# Reshaping a nanobody against lumazine-binding protein

The target was lumazine-binding protein from Pseudomonadota: MTKNLKTVPTYDYQDVVATVQKYVDGIRIGSAETCAEAFHEQAVYFGVADGEVSGGGVQTFYDFLRQNGKAPDVVAQIDVLAITPTTAVVRVDLENDSIGADYNDYVTLLKVGGVWKVIAKVYHQFGN

The starting binder was a 116-residue nanobody: QVQLVESGGGLVQPGGRLRLSCAASGFSLRNGSFQWYRQSPGTERELVAAIRSSGSRTDYGDSVKGRFTISRDNAKTTVYLEMNSLKPEDTATYYCSAWTSYRQYWGRGTQVTVSS

Modelled complex:
Amino acid sequence: MTKNLKTVPTYDYQDVVATVQKYVDGIRIGSAETCAEAFHEQAVYFGVADGEVSGGGVQTFYDFLRQNGKAPDVVAQIDVLAITPTTAVVRVDLENDSIGADYNDYVTLLKVGGVWKVIAKVYHQFGN
Amino acid sequence: QVQLVESGGGLVQPGGRLRLSCAASGFSLRNGSFQWYRQSPGTERELVAAIRSSGSRTDYGDSVKGRFTISRDNAKTTVYLEMNSLKPEDTATYYCSAWTSYRQYWGRGTQVTVSS
Repeated sequence: MTKNLKTVPTYDYQDVVATVQKYVDGIRIGSAETCAEAFHEQAVYFGVADGEVSGGGVQTFYDFLRQNGKAPDVVAQIDVLAITPTTAVVRVDLENDSIGADYNDYVTLLKVGGVWKVIAKVYHQFGN
Repeated sequence: QVQLVESGGGLVQPGGRLRLSCAASGFSLRNGSFQWYRQSPGTERELVAAIRSSGSRTDYGDSVKGRFTISRDNAKTTVYLEMNSLKPEDTATYYCSAWTSYRQYWGRGTQVTVSS
């Protein structure tokens, strides 16, 4: 344990970013199916809405995408904040989604069976 | 709190026109998308028109294309449905709906009746 081993190879960082990029791409084209490639089926999302905790299973996010369509002007910055062999925390700073809102997301991922998937999204929506 | 209040419904003869209004409070129109739905007794609620928060993208149900126009006035925090060339088949309760914070909110509805 003191041999200073590299425990997370570079390709895991790359795969985490690529997975989160699928989430951003799904928003851009309004595709729940594209976002679902990034999210685990048990994934949850939460934020504060109308002064209360809001969210649940990821299906409501997919309903949002289906109802609100494309976000052709969306821009995002993806930053890996933490990573282990099986977990990651990523910040996504995202502007101009399909309803014109801006967000800062903390997205957590698990690696299961060699595949990285988002397991939770905790978001802050800017504006009133 | 997010609230949507419809107004402008009423009784009109075929070929007539109405303008529905949906006053929104508790959030910015920039941060939401808006829809009009309608429902007649014994039927499922159907999409009539939608307007995205980006402002330039609108969608319409096939039965109302060319006759209805959705618009918004951000300064008044109000969404409109201009209904022209009304038909008896347009008779329904009309509901305003909005998406914000990944949630869908509904108004209480306003009745539109088109009868000869």

The target site included aromatic residues such as Tyr45, Phe61, Phe64 and Tyr123, the helix residues Gln67 and Asn68, and loops bearing Asp50, Asp73 and Asn96 through Gly100. All structures and binding outcomes here were computed, and none was measured in an experiment. Residues are numbered sequentially along each chain, not by an antibody scheme, and every substitution was made in the binder.

## Across the binding loops

Round 1 combined R52W in CDR2 with W99I in CDR3. The starting design could not be placed reliably on the target, so Arg52 and Trp99 had no known partners. For this variant, the predicted affinity declined. Its placement was also uncertain, leaving the loss unexplained, and both substitutions were dropped.

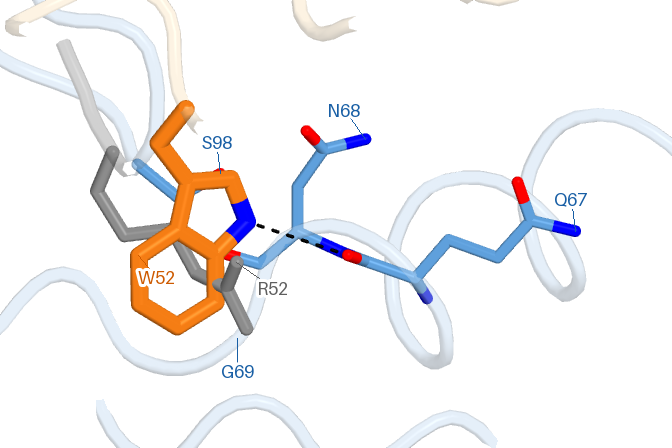
R52W is shown with target Gln67, Asn68 and Ser98, with the old side chain gray, the new one orange and target residues blue. These views use one predicted model apiece and draw its polar contacts as dashes; some don't hold up in repeat predictions, and the text doesn't count them.

Round 2 made F27Y and S33N in CDR1 and S53L in CDR2, again at positions with unknown contacts. The variant was expected to bind more weakly than the starting design. No dependable structure emerged to suggest why.

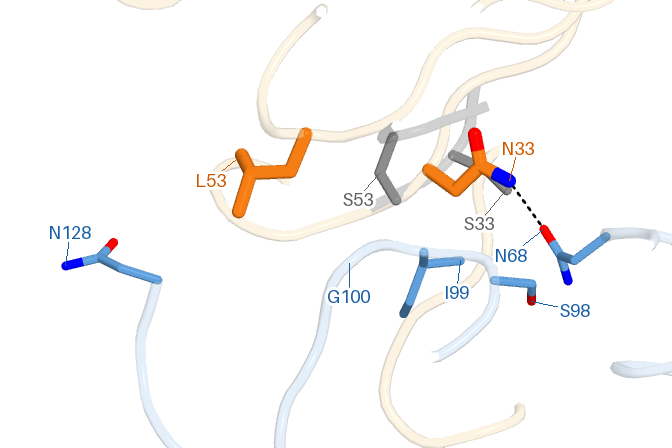
S53L and S33N are shown with target Asn68, Ser98 and Ile99.

Round 3 paired G32S, adding a side chain in CDR1, with Y102I, removing an aromatic ring from CDR3. Neither original residue had an assignable partner. Introducing the pair gave looser predicted binding. Contacts remained unresolved, and the starting design stayed.

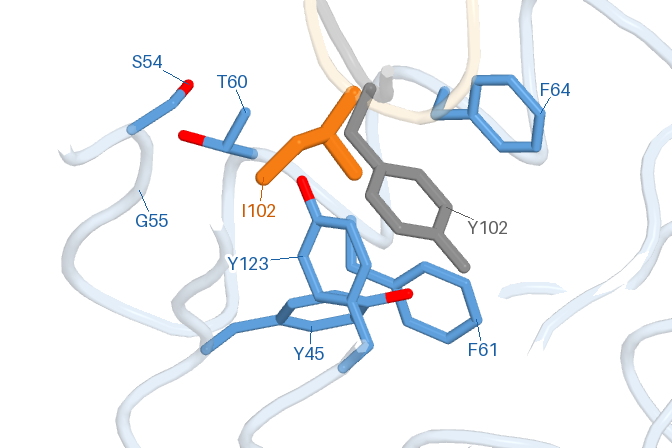
Y102I is shown with target Tyr45, Phe61, Phe64 and Tyr123.

Round 4 moved a positive charge along CDR2 through R52V and S54R, replacing residues whose contacts were unknown. The predicted affinity improved, making this the best design so far. The binder now had a credible placement, with Val52 grazing target Ser98 and Arg54 resting against target Asn96. Arginine may have reached this loop more easily from position 54, although either substitution could have driven the gain.

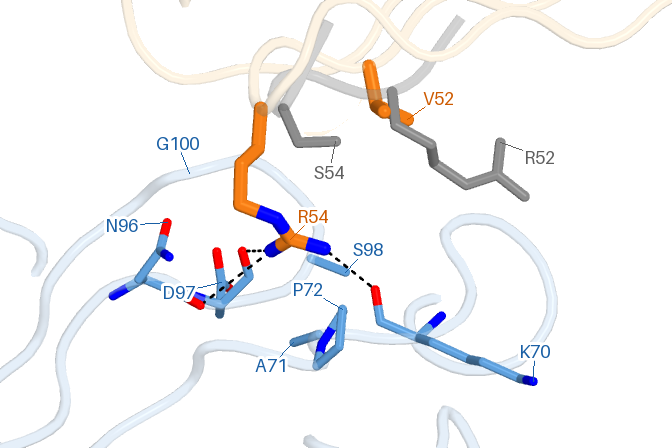
S54R and R52V are shown with target Asn96, Asp97 and Ser98.

## CDR3 and the aromatic patch

Round 5 introduced S53R, Y102Q and Y105K. Ser53 had hydrogen-bonded to the backbone of target Ile99, and Tyr105 had brushed target Ala49. Tyr102 had nestled among target Tyr45, Phe61, Phe64, Tyr103, Lys121 and Tyr123, hydrogen-bonding to the lysine. The variant was expected to bind far more weakly than the best design so far. It had no reliable placement. Glutamine probably made a poor replacement for a ring in such aromatic surroundings, though its effect was not isolated.

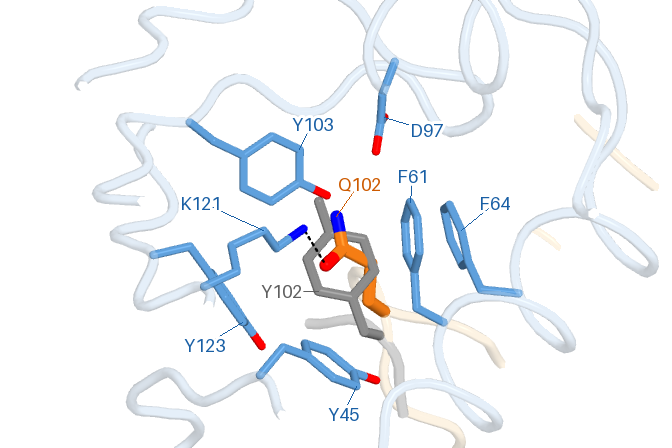
Y102Q is shown with target Tyr45, Phe61, Phe64 and Lys121.

Round 6 tried R54H, W99M and S101Y. Arg54 had leaned on target Asn96, Trp99 had covered target Phe64, Gln67 and Asn68, and Ser101 had hydrogen-bonded to target Tyr123 and Gln125. These substitutions gave much looser modelled binding. The new contacts could not be resolved, but losing tryptophan's broad face or crowding a small serine's space could have been responsible.

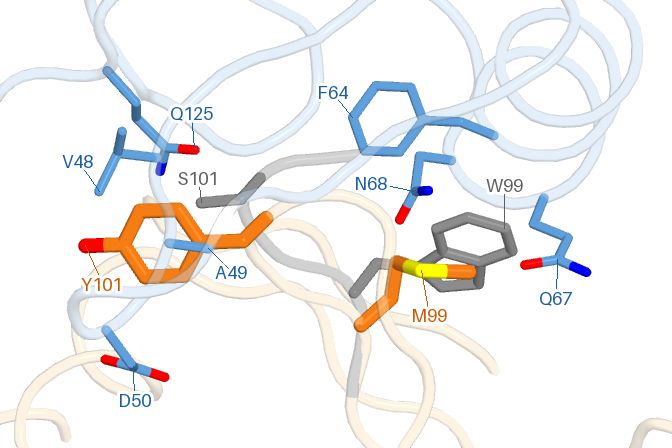
S101Y and W99M are shown with target Ala49, Phe64 and Gln125.

Round 7 combined S28R, S53P and R103K. Ser28 had lacked a consistent partner, Ser53 had bonded to target Ile99, and Arg103 had skimmed target Ala49 and Ser54. The predicted affinity declined, and the placement became uncertain. Proline lacks serine's hydroxyl and restricts the backbone, which may have disturbed CDR2.

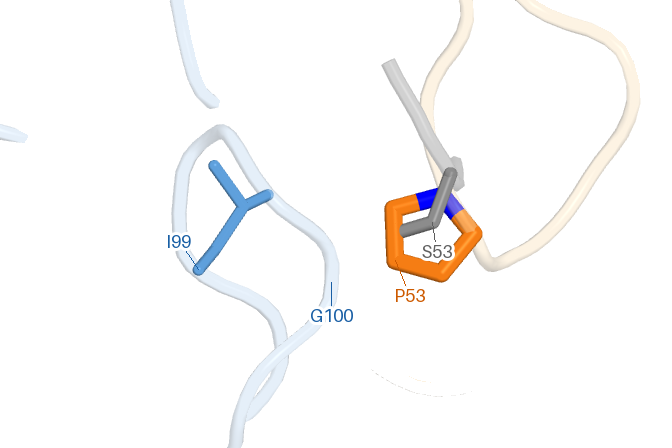
S53P is shown with target Ile99 and Gly100.

## CDR1 and the surface around target Ile99

Round 8 made G32W, V52Q and R103S. The old contacts were all light: Gly32 with target Ile99, Val52 with target Ser98, and Arg103 with target Ala49 and Ser54. The variant was expected to bind much more weakly than the best design so far. No trustworthy complex explained this, although tryptophan may simply have been too large for a glycine position beside the target.

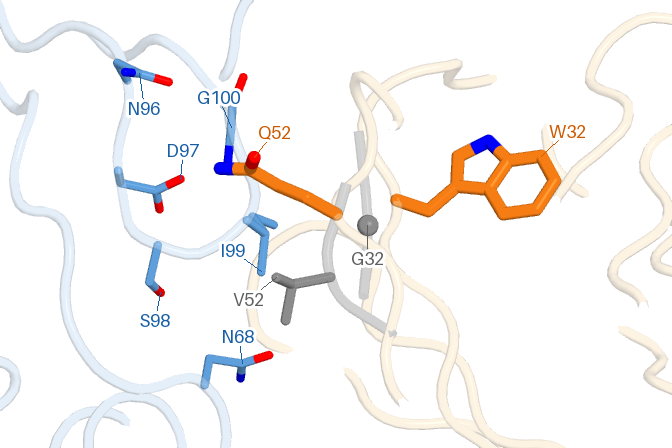
V52Q and G32W are shown with target Ser98, Ile99 and Gly100.

Round 9 paired N31H with the reversion R54S. Asn31 had lightly met target residues 99 to 101 and 125 to 128, while Arg54 had lain against target Asn96. Introducing the pair loosened predicted binding sharply and left no clear placement. That fitted a useful role for Arg54, though His31 could also have hurt.

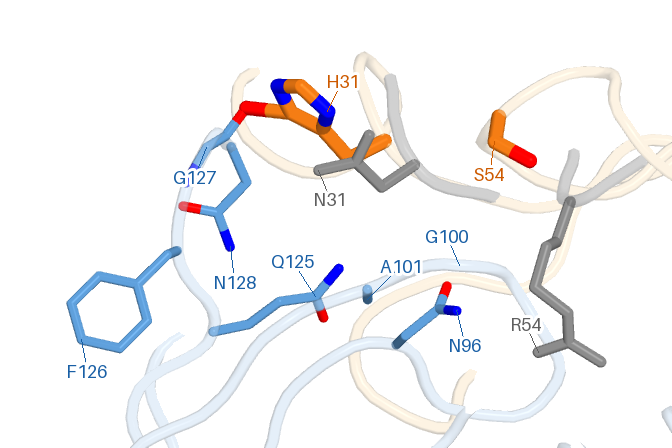
N31H and R54S are shown with target Asn96, Ala101 and Gly127.

Round 10 introduced S33R in CDR1 and Q104R in CDR3. Ser33 had hydrogen-bonded to target Asn68 and touched target Ile99, whereas Gln104 had no regular partner. The predicted affinity improved, and both substitutions were carried forward. Arg33 kept serine's contacts, lay along target Asn68 and bonded to the backbone of target Gln67, a residue that Arg104 also hydrogen-bonded to. Long hydrogen-bond donors apparently let both loops reach this polar part of the helix.

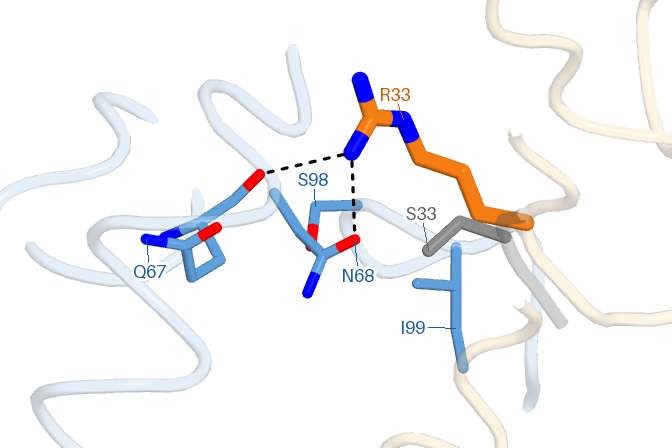
S33R is shown with target Gln67, Asn68 and Ile99.

## The target's strands and neighboring helix

Round 11 tested N31S and S101T. Asn31 had rested on target Ala101, and Ser101 had hydrogen-bonded to target Tyr123, Gln125 and Asn128. The variant was expected to bind about as well as the best design so far and was not adopted. Ser31 added a bond to the backbone of target Phe126, and binder Arg57 bonded to that of target Lys70. Thr101 gained packing against target Ala49, Tyr123 and Gln125 but lost the bond to Tyr123. Gains and losses may have balanced.

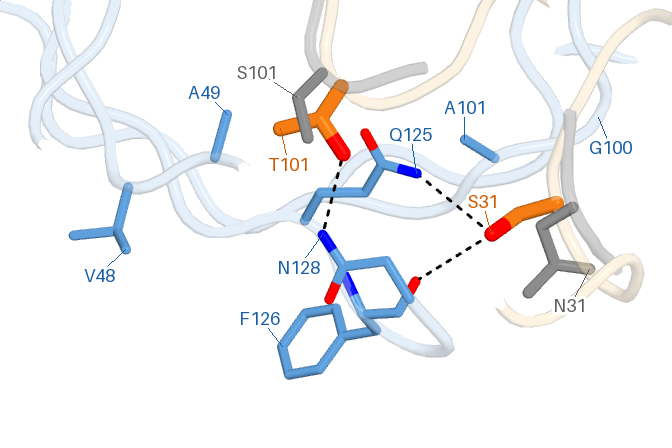
S101T and N31S are shown with target Ala49, Gln125 and Phe126.

Round 12 made Y102S and R103M. Tyr102 had filled the aromatic patch, while Arg103 had only grazed target Ser54. Introducing them gave far looser computed binding. Ser102 bonded to target Ser54 but, within the patch, touched only Tyr45, and Met103 remained marginal. Binder Thr100 and Ser101 also lost bonds to target Gln125 and Tyr123, respectively. The missing ring was the likeliest cause, perhaps because it had also steadied its neighbors.

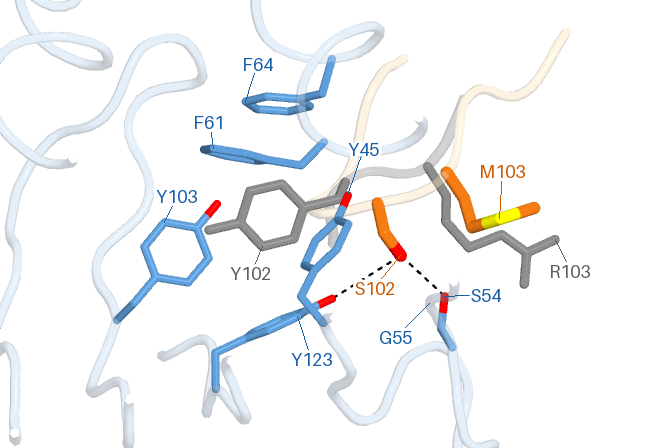
Y102S and R103M are shown with target Tyr45, Ser54 and Phe61.

Round 13 combined R33S and R54K. Arg33 had engaged target Gln67, Asn68 and Ile99, and Arg54 by now lay against target Asn96 and Gly100 with a salt bridge to target Asp102. The predicted affinity declined. Lys54 preserved the bridge and bonded to Asn96, but Ser33 retained only Ile99, suggesting that the helix contacts mattered. Binder Ser101 also lost a bond to target Gln125, and new bonds from binder Phe27 and Ser28 to target Asp50 did not compensate.

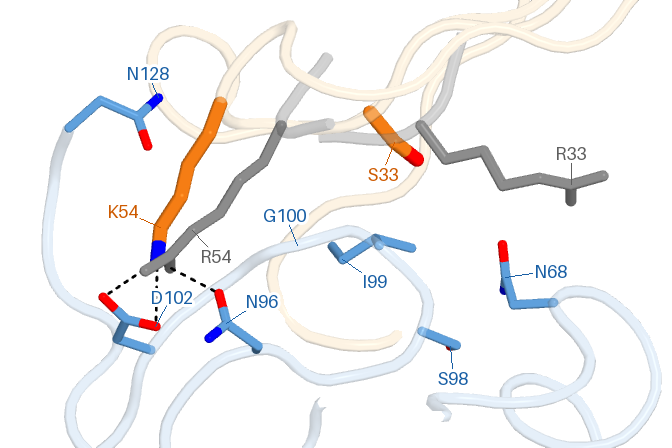
R54K and R33S are shown with target Asn68, Asn96 and Asp102.

Round 14 tried G32A and R104M. Gly32 had brushed target Ile99, and Arg104 had bonded to target Gln67. The variant was expected to bind far more weakly than the best design so far. Ala32 still brushed Ile99, but Met104 found no lasting partner. Binder Ser53 gained bonds to the backbone of target Ile99 and Gly100, while Arg54 lost its packing on Gly100. Either the missing donor at 104 or a shift caused by alanine's methyl group could have been costly.

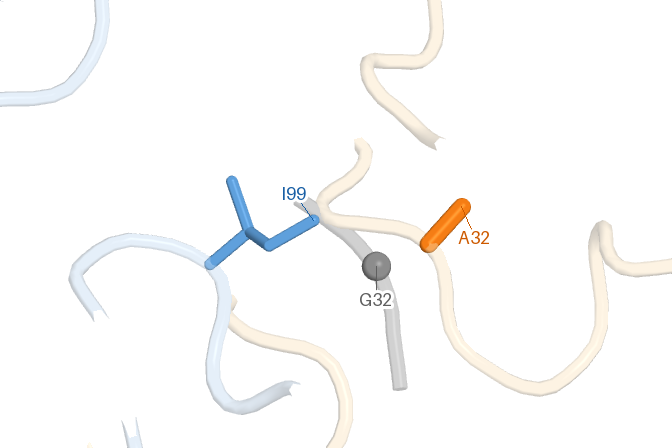
G32A is shown with target Ile99.

## Around target Gln125 and the acidic loops

Round 15 introduced T100R, S101T and Y105R in CDR3. Thr100 had bonded to target Gln125, Ser101 had bonded to target Tyr123, Gln125 and Asn128, and Tyr105 had no persistent contact. Together they gave tighter predicted binding and were kept. Arg100 bonded to Gln125 through its backbone, Thr101 settled against target Ala49, and both Arg105 and the existing Arg103 formed salt bridges with target Asp50. Charge pairing was a plausible explanation, especially as S101T had earlier appeared in a variant with no net gain.

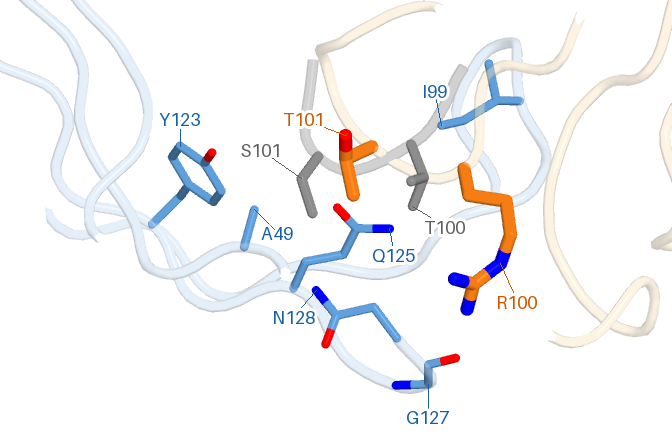
S101T and T100R are shown with target Ala49, Tyr123 and Gln125.

Round 16 made R57N, W99S and R100T. Arg57 in CDR2 had formed a salt bridge with target Asp73, Trp99 had covered target Phe64, Gln67, Asn68 and Ile99, and Arg100 had bonded to target Gln125. The predicted affinity declined. Thr100 preserved the backbone bond, but Asn57 scarcely reached Asp73 and Ser99 made only a hydrogen bond to Asn68. Binder Val52, Arg54 and Tyr102 also lost some packing. Shortening the side chains at 57 and 99 probably cost both charge pairing and buried surface.

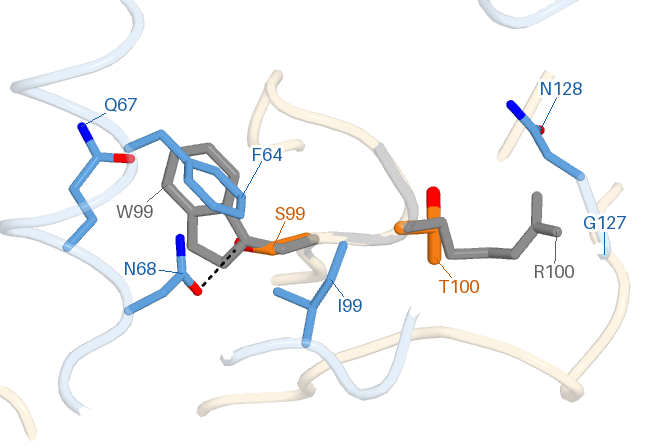
W99S and R100T are shown with target Phe64, Asn68 and Ile99.

## The whole interface

The best design overall came from round 15 and carried S33R, R52V, S54R, T100R, S101T, Q104R and Y105R. It was predicted to bind far better than the start, with moderate confidence in its modelled interface.

Its sequence was: QVQLVESGGGLVQPGGRLRLSCAASGFSLRNGRFQWYRQSPGTERELVAAIVSRGSRTDYGDSVKGRFTISRDNAKTTVYLEMNSLKPEDTATYYCSAWRTYRRRWGRGTQVTVSS

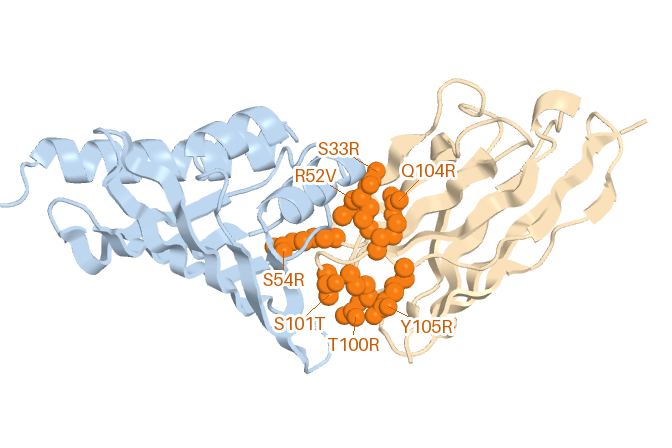
The final complex is shown with the target pale blue, the binder pale orange and side chains that differ from the start as orange spheres.

The predictions favored an aromatic center in CDR3, with Tyr102 in the target's aromatic patch and Trp99 spanning target Phe64 and Ile99. Around it, they favored long hydrogen-bond donors at binder positions 33 and 104, facing the helix at target Gln67 and Asn68. Positive side chains suited the target's acids: Arg54 at Asp102, Arg57 at Asp73, and Arg103 and Arg105 at Asp50. Binder position 101 accepted serine or threonine, while position 100 made its contact through the backbone.

Because substitutions always came in groups, these individual roles remained inferences. On that evidence, the predictions favored keeping binder Gly32 and Ser53 beside the target's Ile99 loop, and they argued against removing the rings at 99 and 102, putting a bulky residue at 101, or trading the contacting arginines for short or nonpolar side chains.